# Designing a minibinder for a C1q domain-containing protein

The target is a C1q domain-containing protein from Percomorphaceae.

Target sequence: FNSNKVAFGASISIGDNIGPFNTHTTLVYKKVYVNTGSFNVGTGIFTAPVKGVYYFSFSGHNISSKPMGLQLMKNGQQMVTVYNHVAGRRHETATNGMTLQLEVGDQVYMRLFQNTWVFDNENDHSTFIGHLLFPL

Starting binder: SFSEEEKKKAIEELIKFVVEFFKEGKDEDSKEDLKQKLKYYFKAIGPDLVEEFLEEVIKEFPNEELIEIVKEVVEEFMEENQ

This is the structural model for those sequences.
């Protein structure tokens, strides 16, 4: 019963651009709306507490004078991606998501592509959420 | 708000990330990249935990070069957040 209440929702919320970095970099999310205990704020990693089917969604925002590349990761493997190429100076938001079957202990997190950047401020443009749909 | 136990776990796991980044490269570009990553992470965890993070890095990975990098970024971060 209670072990099936699994959810988190967070935004970067640092008031700055993140990156570009020379290597892929795990994103850490400062502001937490919901965390039932499976999302590590210090590392940005969600660890599945039960076997089940989960939904994840993420959003990223930047000024398109540099590219934005965001990957949903599972145990070091790339799942789904947002990649916005250079497009002048437009402010762009892109969103993607995926339903994933996870085992206990599977790790899900966001990765910023090397040589790309993402932005957030207190308006929470760049977010990461996840929750259990049902256990298996 | 997190318990003291939750904060300590978060710091320990973040140290693992930082150590991995440090091992990726030792040239000047890699060191500068690590400094920029540390600045981002420090903004995310906040000034209250940055001093504890430094103490834990010294205990868990007593590498002189890494500690010097982390100390430099801590000083810069703390000056900006007076």
């Amino acid at each position: 019963f209670n072990s099936n209440k699994v959810a988190f929702g967070a935004s970067i919320s640092i008031g700055d651009n993140i990156g570009p970095f020379n290597t892929h970099t795990t994103l850490v999310y400062k502001k937490v709306y919901v965390n039932t205990g499976s999302f590590n704020v210090g590392t940005g990693i969600f660890t599945a507490p039960v076997k089940g089917v989960y939904y994840f969604s993420f959003s990223g925002h930047n000024i398109s004078s540099k590219p934005m590349g965001l990957q949903l990761m599972k145990n070091g493997q790339q799942m789904v991606t947002v990649y916005n190429h250079v497009a002048g100076r437009r402010h762009e938001t892109a969103t993607n998501g995926m339903t994933l079957q996870l085992e206990v202990g599977d790790q899900v997190y966001m990765r910023l592509f090397q040589n790309t950047w993402v932005f957030d401020n207190e308006n929470d443009h760049s977010t990461f959420i996840g929750h259990l749909l049902f256990p298996l | 708000s997190f318990s003291e136990e939750e904060k300590k776990k978060a710091i320990e796991e973040l140290i693992k990330f930082v150590v991995e980044f440090f091992k990726e490269g030792k040239d000047e570009d890699s060191k500068e990249d690590l400094k920029q990553k540390l600045k981002y992470y420090f903004k995310a965890i906040g000034p209250d935990l940055v001093e504890e993070f430094l103490e834990e890095v010294i205990k868990e990975f007593p590498n002189e070069e890494l500690i010097e990098i982390v100390k430099e970024v801590v000083e810069e971060f703390m000056e900006e957040n007076q």

Every structure here is predicted, and every binding outcome is inferred from those predictions rather than measured.

## Helix 2 and the binder's N-terminal loop

Q: Round 1 makes Lys43→Tyr in the binder's helix 2. What happens?

A: Computed binding goes down. Lys43 lies against the target's Ile14 and forms a salt bridge with its Asp16. Tyrosine loses both, only grazing target Lys30. A neutral ring probably cannot replace that charge pairing, so the start remains the running best.

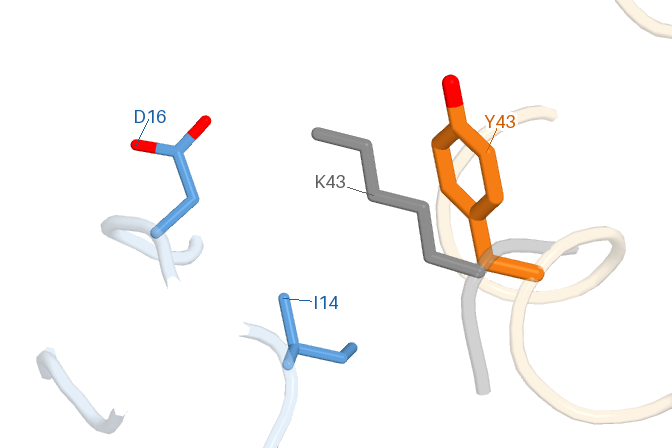
Lys43→Tyr beside target Ile14 and Asp16, with the old side chain gray, the new one orange and target residues blue. Dashes in these pictures mark polar contacts in a single prediction; the discussion ignores those that don't recur across predictions.

Q: How does round 2, Gln36→Arg/Tyr40→Met/Tyr41→Arg in helix 2, fare?

A: Computed binding goes down sharply, and the binder cannot be placed reliably. Originally, Gln36 touches target Phe21, while Tyr40 and Tyr41 hydrogen-bond to the backbone of target Val28 and Thr26, respectively. Removing both rings may be costly, but no mutation is isolated.

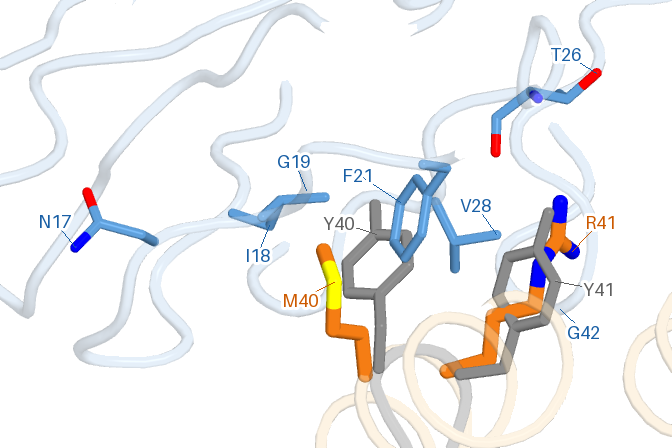
Tyr40→Met/Tyr41→Arg overlaid on the earlier pose, near target Ile18, Phe21, Thr26 and Val28.

Q: What does Asp33→Asn, in helix 2, do in round 3?

A: It sends computed binding down. Both side chains touch target Phe21 and Asn22 and hydrogen-bond to the Asn22 backbone, though binder Tyr40 now loses target Phe21. The negative charge may matter, but the contacts do not show why.

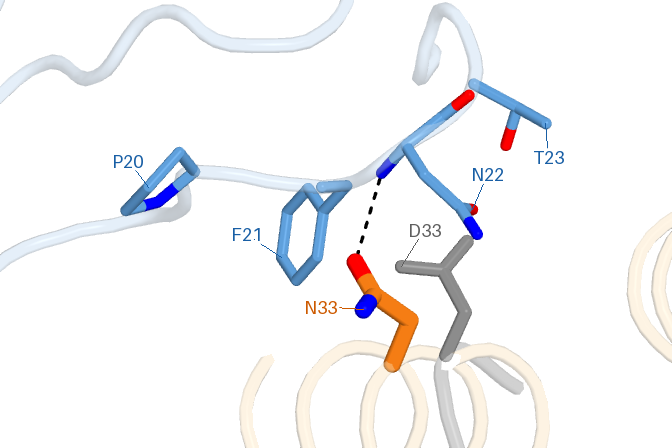
Asp33→Asn beside target Phe21 and Asn22.

Q: Round 4 tries Phe2→Val in the N-terminal loop. What follows?

A: Computed binding holds level. Phenylalanine rests on target Val41, whereas the smaller valine finds no lasting partner, suggesting that this peripheral contact contributes little. Phe2 stays.

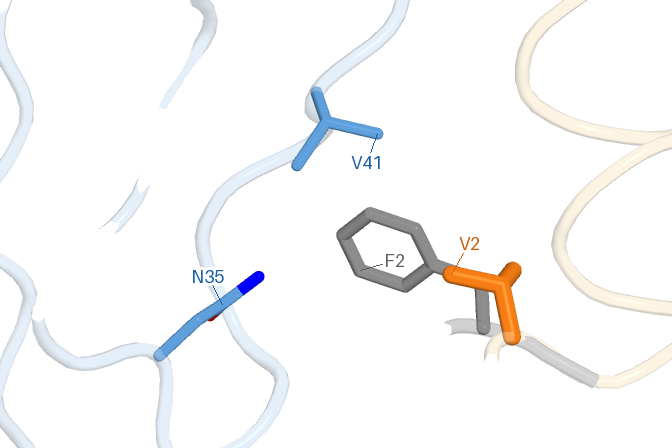
Phe2→Val near target Asn35 and Val41.

Q: What comes of round 5, Phe21→Thr/Lys37→Ser/Lys43→Tyr, across both helices?

A: Computed binding goes far down, with no dependable placement. The binder's own Phe21 only brushes target His24 and Thr25, while Lys37 touches target Phe21 and Thr25 and hydrogen-bonds to Thr23. Lys43→Tyr already hurts alone; the others' shares are unknown.

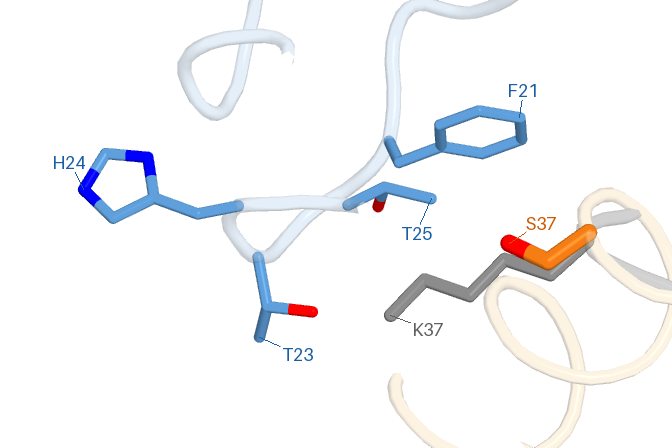
Lys37→Ser overlaid on the earlier pose, near target Phe21, Thr23 and Thr25.

Q: Round 6 makes Tyr40→Pro in helix 2. What is the result?

A: Computed binding goes down steeply, and the pose is uncertain. Tyr40 sits among the target's hydrophobic Ile14, Ile18, Phe21, Leu27 and Val28. Proline lacks its reach and hydroxyl, and may also distort the helix. The start is still the running best.

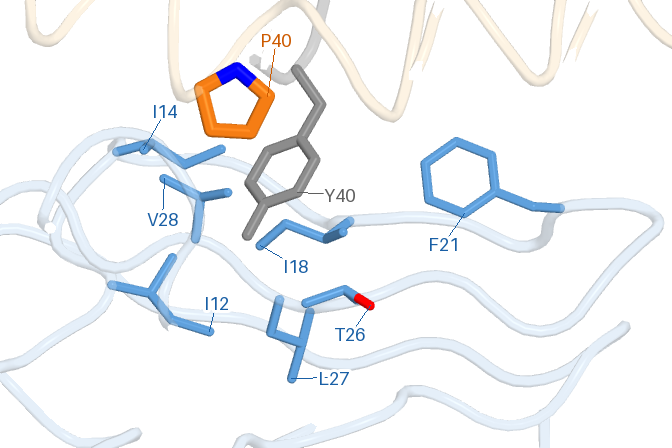
Tyr40→Pro overlaid on the earlier pose, among target Ile14, Ile18, Phe21, Leu27 and Val28.

## Around the target's Phe21 and Val28

Q: How does round 7, Lys31→Leu/Gln36→Arg/Lys39→Arg in helix 2, turn out?

A: Computed binding goes up, and this becomes the running best. Arg36 keeps glutamine's contact with target Phe21 and adds a hydrogen bond to the Pro20 backbone, which suits a long hydrogen-bond donor. Positions 31 and 39 have no persistent target contact before or after. Arg36 is a plausible contributor, but is never tested alone.

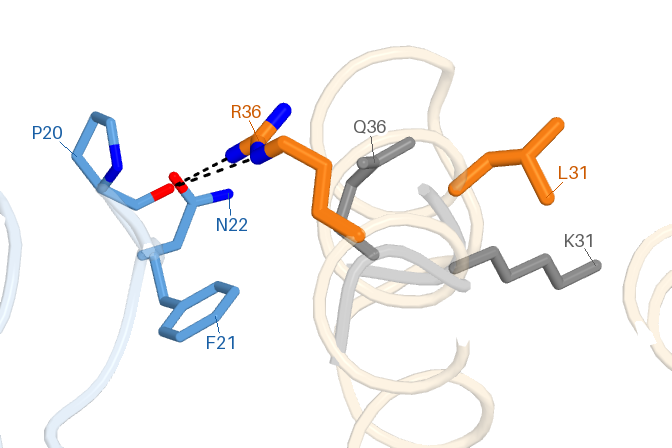
Gln36→Arg/Lys31→Leu, with target Pro20, Phe21 and Asn22.

Q: What happens when round 8 applies Tyr40→Met to the new running best?

A: Down goes computed binding, by a wide margin. Methionine still touches target Ile18, Phe21 and Val28, but loses Ile14, Leu27 and the hydrogen bond to the Val28 backbone. Together with proline, this suggests that the site needs tyrosine's broad ring, its hydroxyl or both.

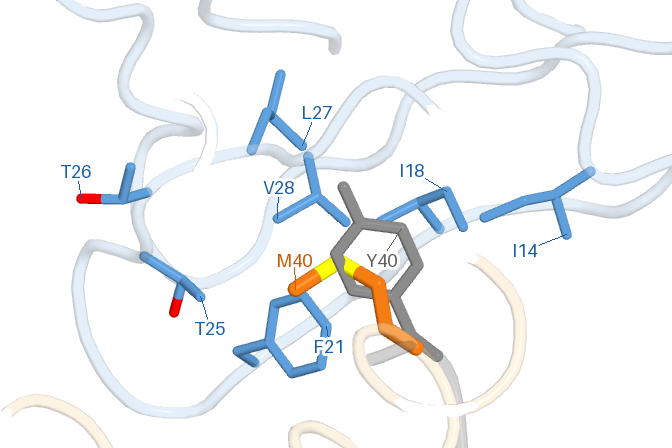
Tyr40→Met among target Ile14, Ile18, Phe21, Leu27 and Val28.

Q: Round 9 makes Phe17→Trp in helix 1. How does it fare?

A: Computed binding goes up. In the running best, Phe17 touches target Thr25; tryptophan instead spans Thr26, Val28 and Thr43. Its larger ring probably covers their nonpolar surfaces better, although binder Tyr40 loses its packing against Val28. Trp17 joins the running best.

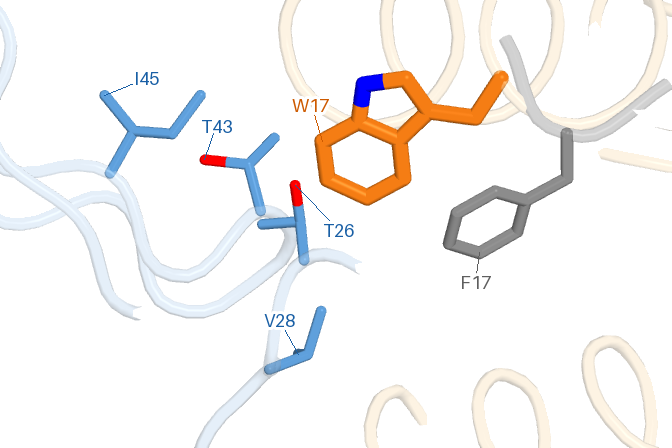
Phe17→Trp with the old binder overlaid on the new pose, near target Thr26, Val28 and Thr43.

Q: What does Lys37→Ile, in helix 2, do in round 10?

A: It leaves computed binding about the same. Isoleucine retains the contact with target Phe21 but gives up lysine's hydrogen bond to Thr23. That bond seems dispensable, perhaps because binder Phe21 now touches Thr23. Lys37 stays.

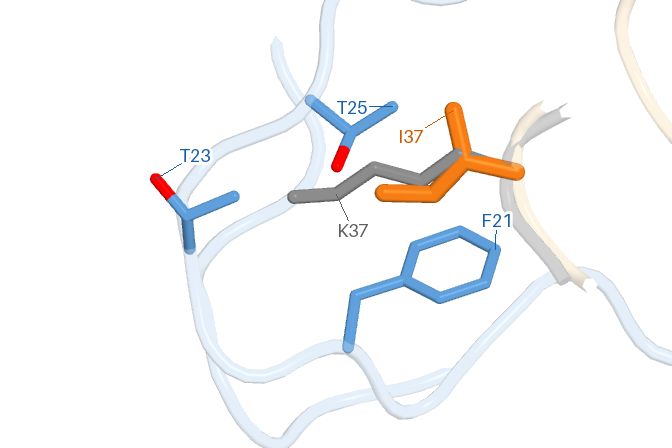
Lys37→Ile near target Phe21, Thr23 and Thr25.

Q: Round 11 tries Ala44→Val in helix 2. What follows?

A: Computed binding goes down heavily. Alanine sits against target Val28, and valine touches Lys30 as well, but binder Trp17 loses target Thr26 and Val28. The branched side chain may crowd a close fit, so Ala44 stays.

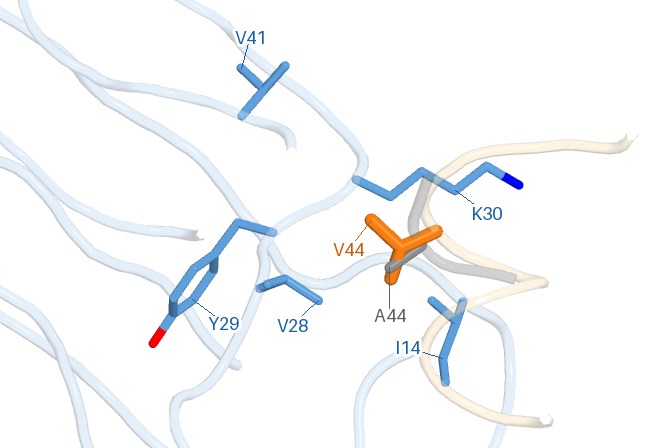
Ala44→Val beside target Val28 and Lys30.

## Helix 1 and the target's Asn22 loop

Q: What comes of Glu24→Lys, in helix 1, in round 12?

A: Computed binding hardly moves. Glutamate skims target Thr23 and lysine lies more fully against it, but this spot appears indifferent to the charge reversal. The mutation is not kept.

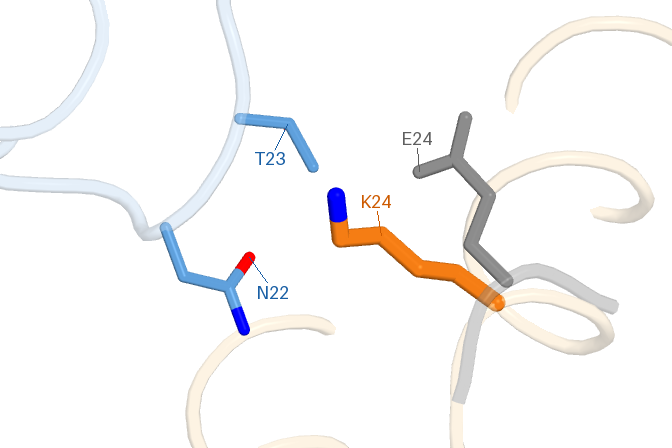
Glu24→Lys near target Asn22 and Thr23.

Q: Round 13 applies Asp33→Asn to the present running best. What happens?

A: This time computed binding goes far down. Asparagine again preserves the contacts with target Phe21 and Asn22, while binder Trp17 loses target Val28 and Thr43. Aspartate is preferred in both backgrounds, perhaps for its charge, though the local contacts leave this unexplained.

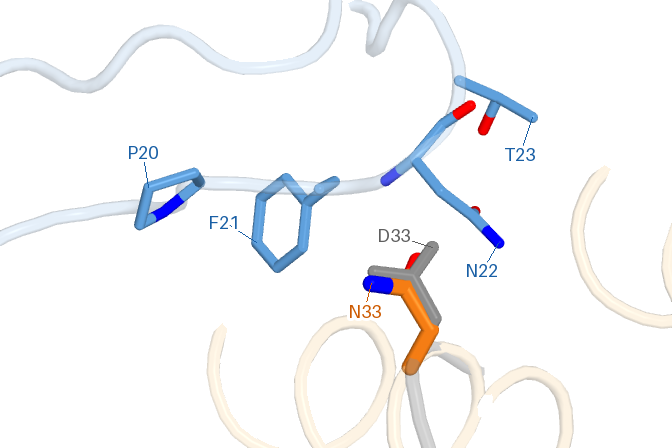
Asp33→Asn beside target Phe21, Asn22 and Thr23.

Q: How does round 14, Glu24→Lys/Asp33→Asn/Tyr41→Arg, turn out?

A: Computed binding goes down a long way. Lys24 leaves the target, and Asn33 adds a hydrogen bond to target Asn22 but loses Phe21. Arg41 reproduces tyrosine's contacts with target Thr26 and Val28. Since Asp33→Asn alone causes a large drop, Arg41 cannot be judged.

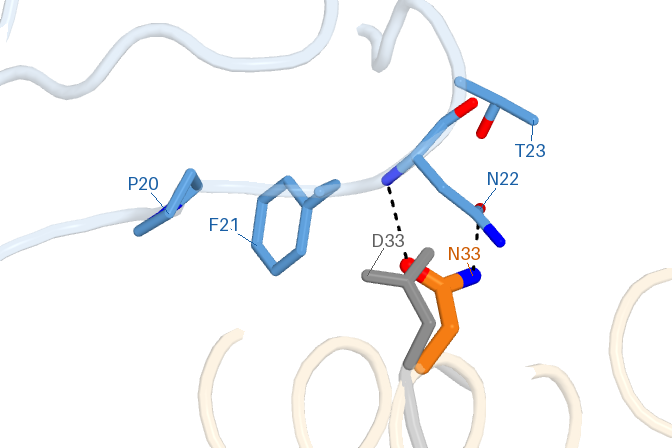
Asp33→Asn in the combined variant, near target Phe21 and Asn22.

Q: Round 15 combines Ala10→His/Glu24→Lys/Lys37→Glu. What is the result?

A: Computed binding goes down drastically, and no trustworthy pose emerges. Ala10, in helix 1, lies against target Gly42, where histidine may not fit. Glu37 would put a negative charge by target Phe21 and Thr23, near binder Asp33. Lys24 alone makes little difference, so the other two are suspects, though neither is isolated.

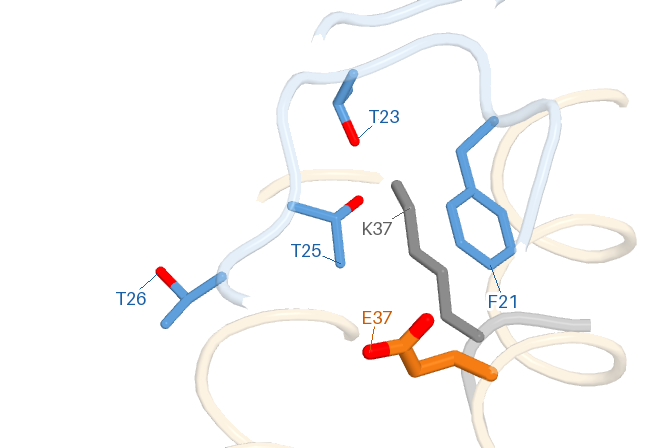
Lys37→Glu near target Phe21, Thr23 and Thr25.

Q: What does Glu13→Val, in helix 1, do in round 16?

A: Computed binding is essentially unchanged. Glutamate rests on target Thr43, which the shorter valine scarcely reaches, so this contact seems minor. Glu13 stays.

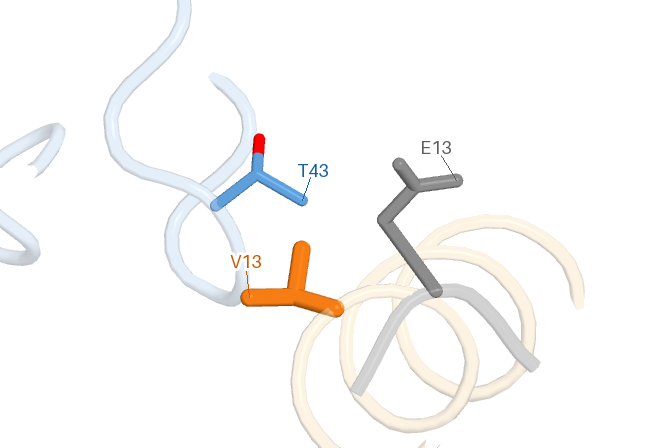
Glu13→Val with the old binder overlaid on the new pose, beside target Thr43.

## The whole interface

The overall best comes from round 9 and carries Phe17→Trp/Lys31→Leu/Gln36→Arg/Lys39→Arg. Its computed binding is far above the start's, and its interface is confidently predicted.

Final binder: SFSEEEKKKAIEELIKWVVEFFKEGKDEDSLEDLKRKLRYYFKAIGPDLVEEFLEEVIKEFPNEELIEIVKEVVEEFMEENQ

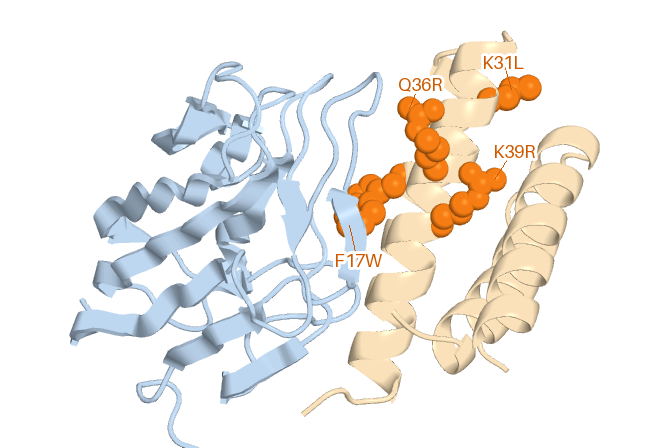
The final complex, with the target pale blue, the binder pale orange and side chains that differ from the start as orange spheres.

The predictions favor two aromatic anchors on the binder: Tyr40, lying among target Ile14, Ile18 and Leu27 and hydrogen-bonding to the Val28 backbone, and Trp17, covering target Thr26, Val28 and Thr43. Around them, they favor positively charged Lys43 opposite target Asp16, Asp33 at the Asn22 backbone, and small Ala44 against Val28.

Binder Arg36 is supported only as a group with Leu31 and Arg39. Tyr41 and Ala10 are sensible to keep, though neither is tested alone. Positions 2, 13, 24 and 37 each tolerate the single mutation tried.

For predicted binding, avoid methionine or proline at 40, tyrosine at 43, asparagine at 33 and valine at 44, even where the replacement keeps or adds contacts.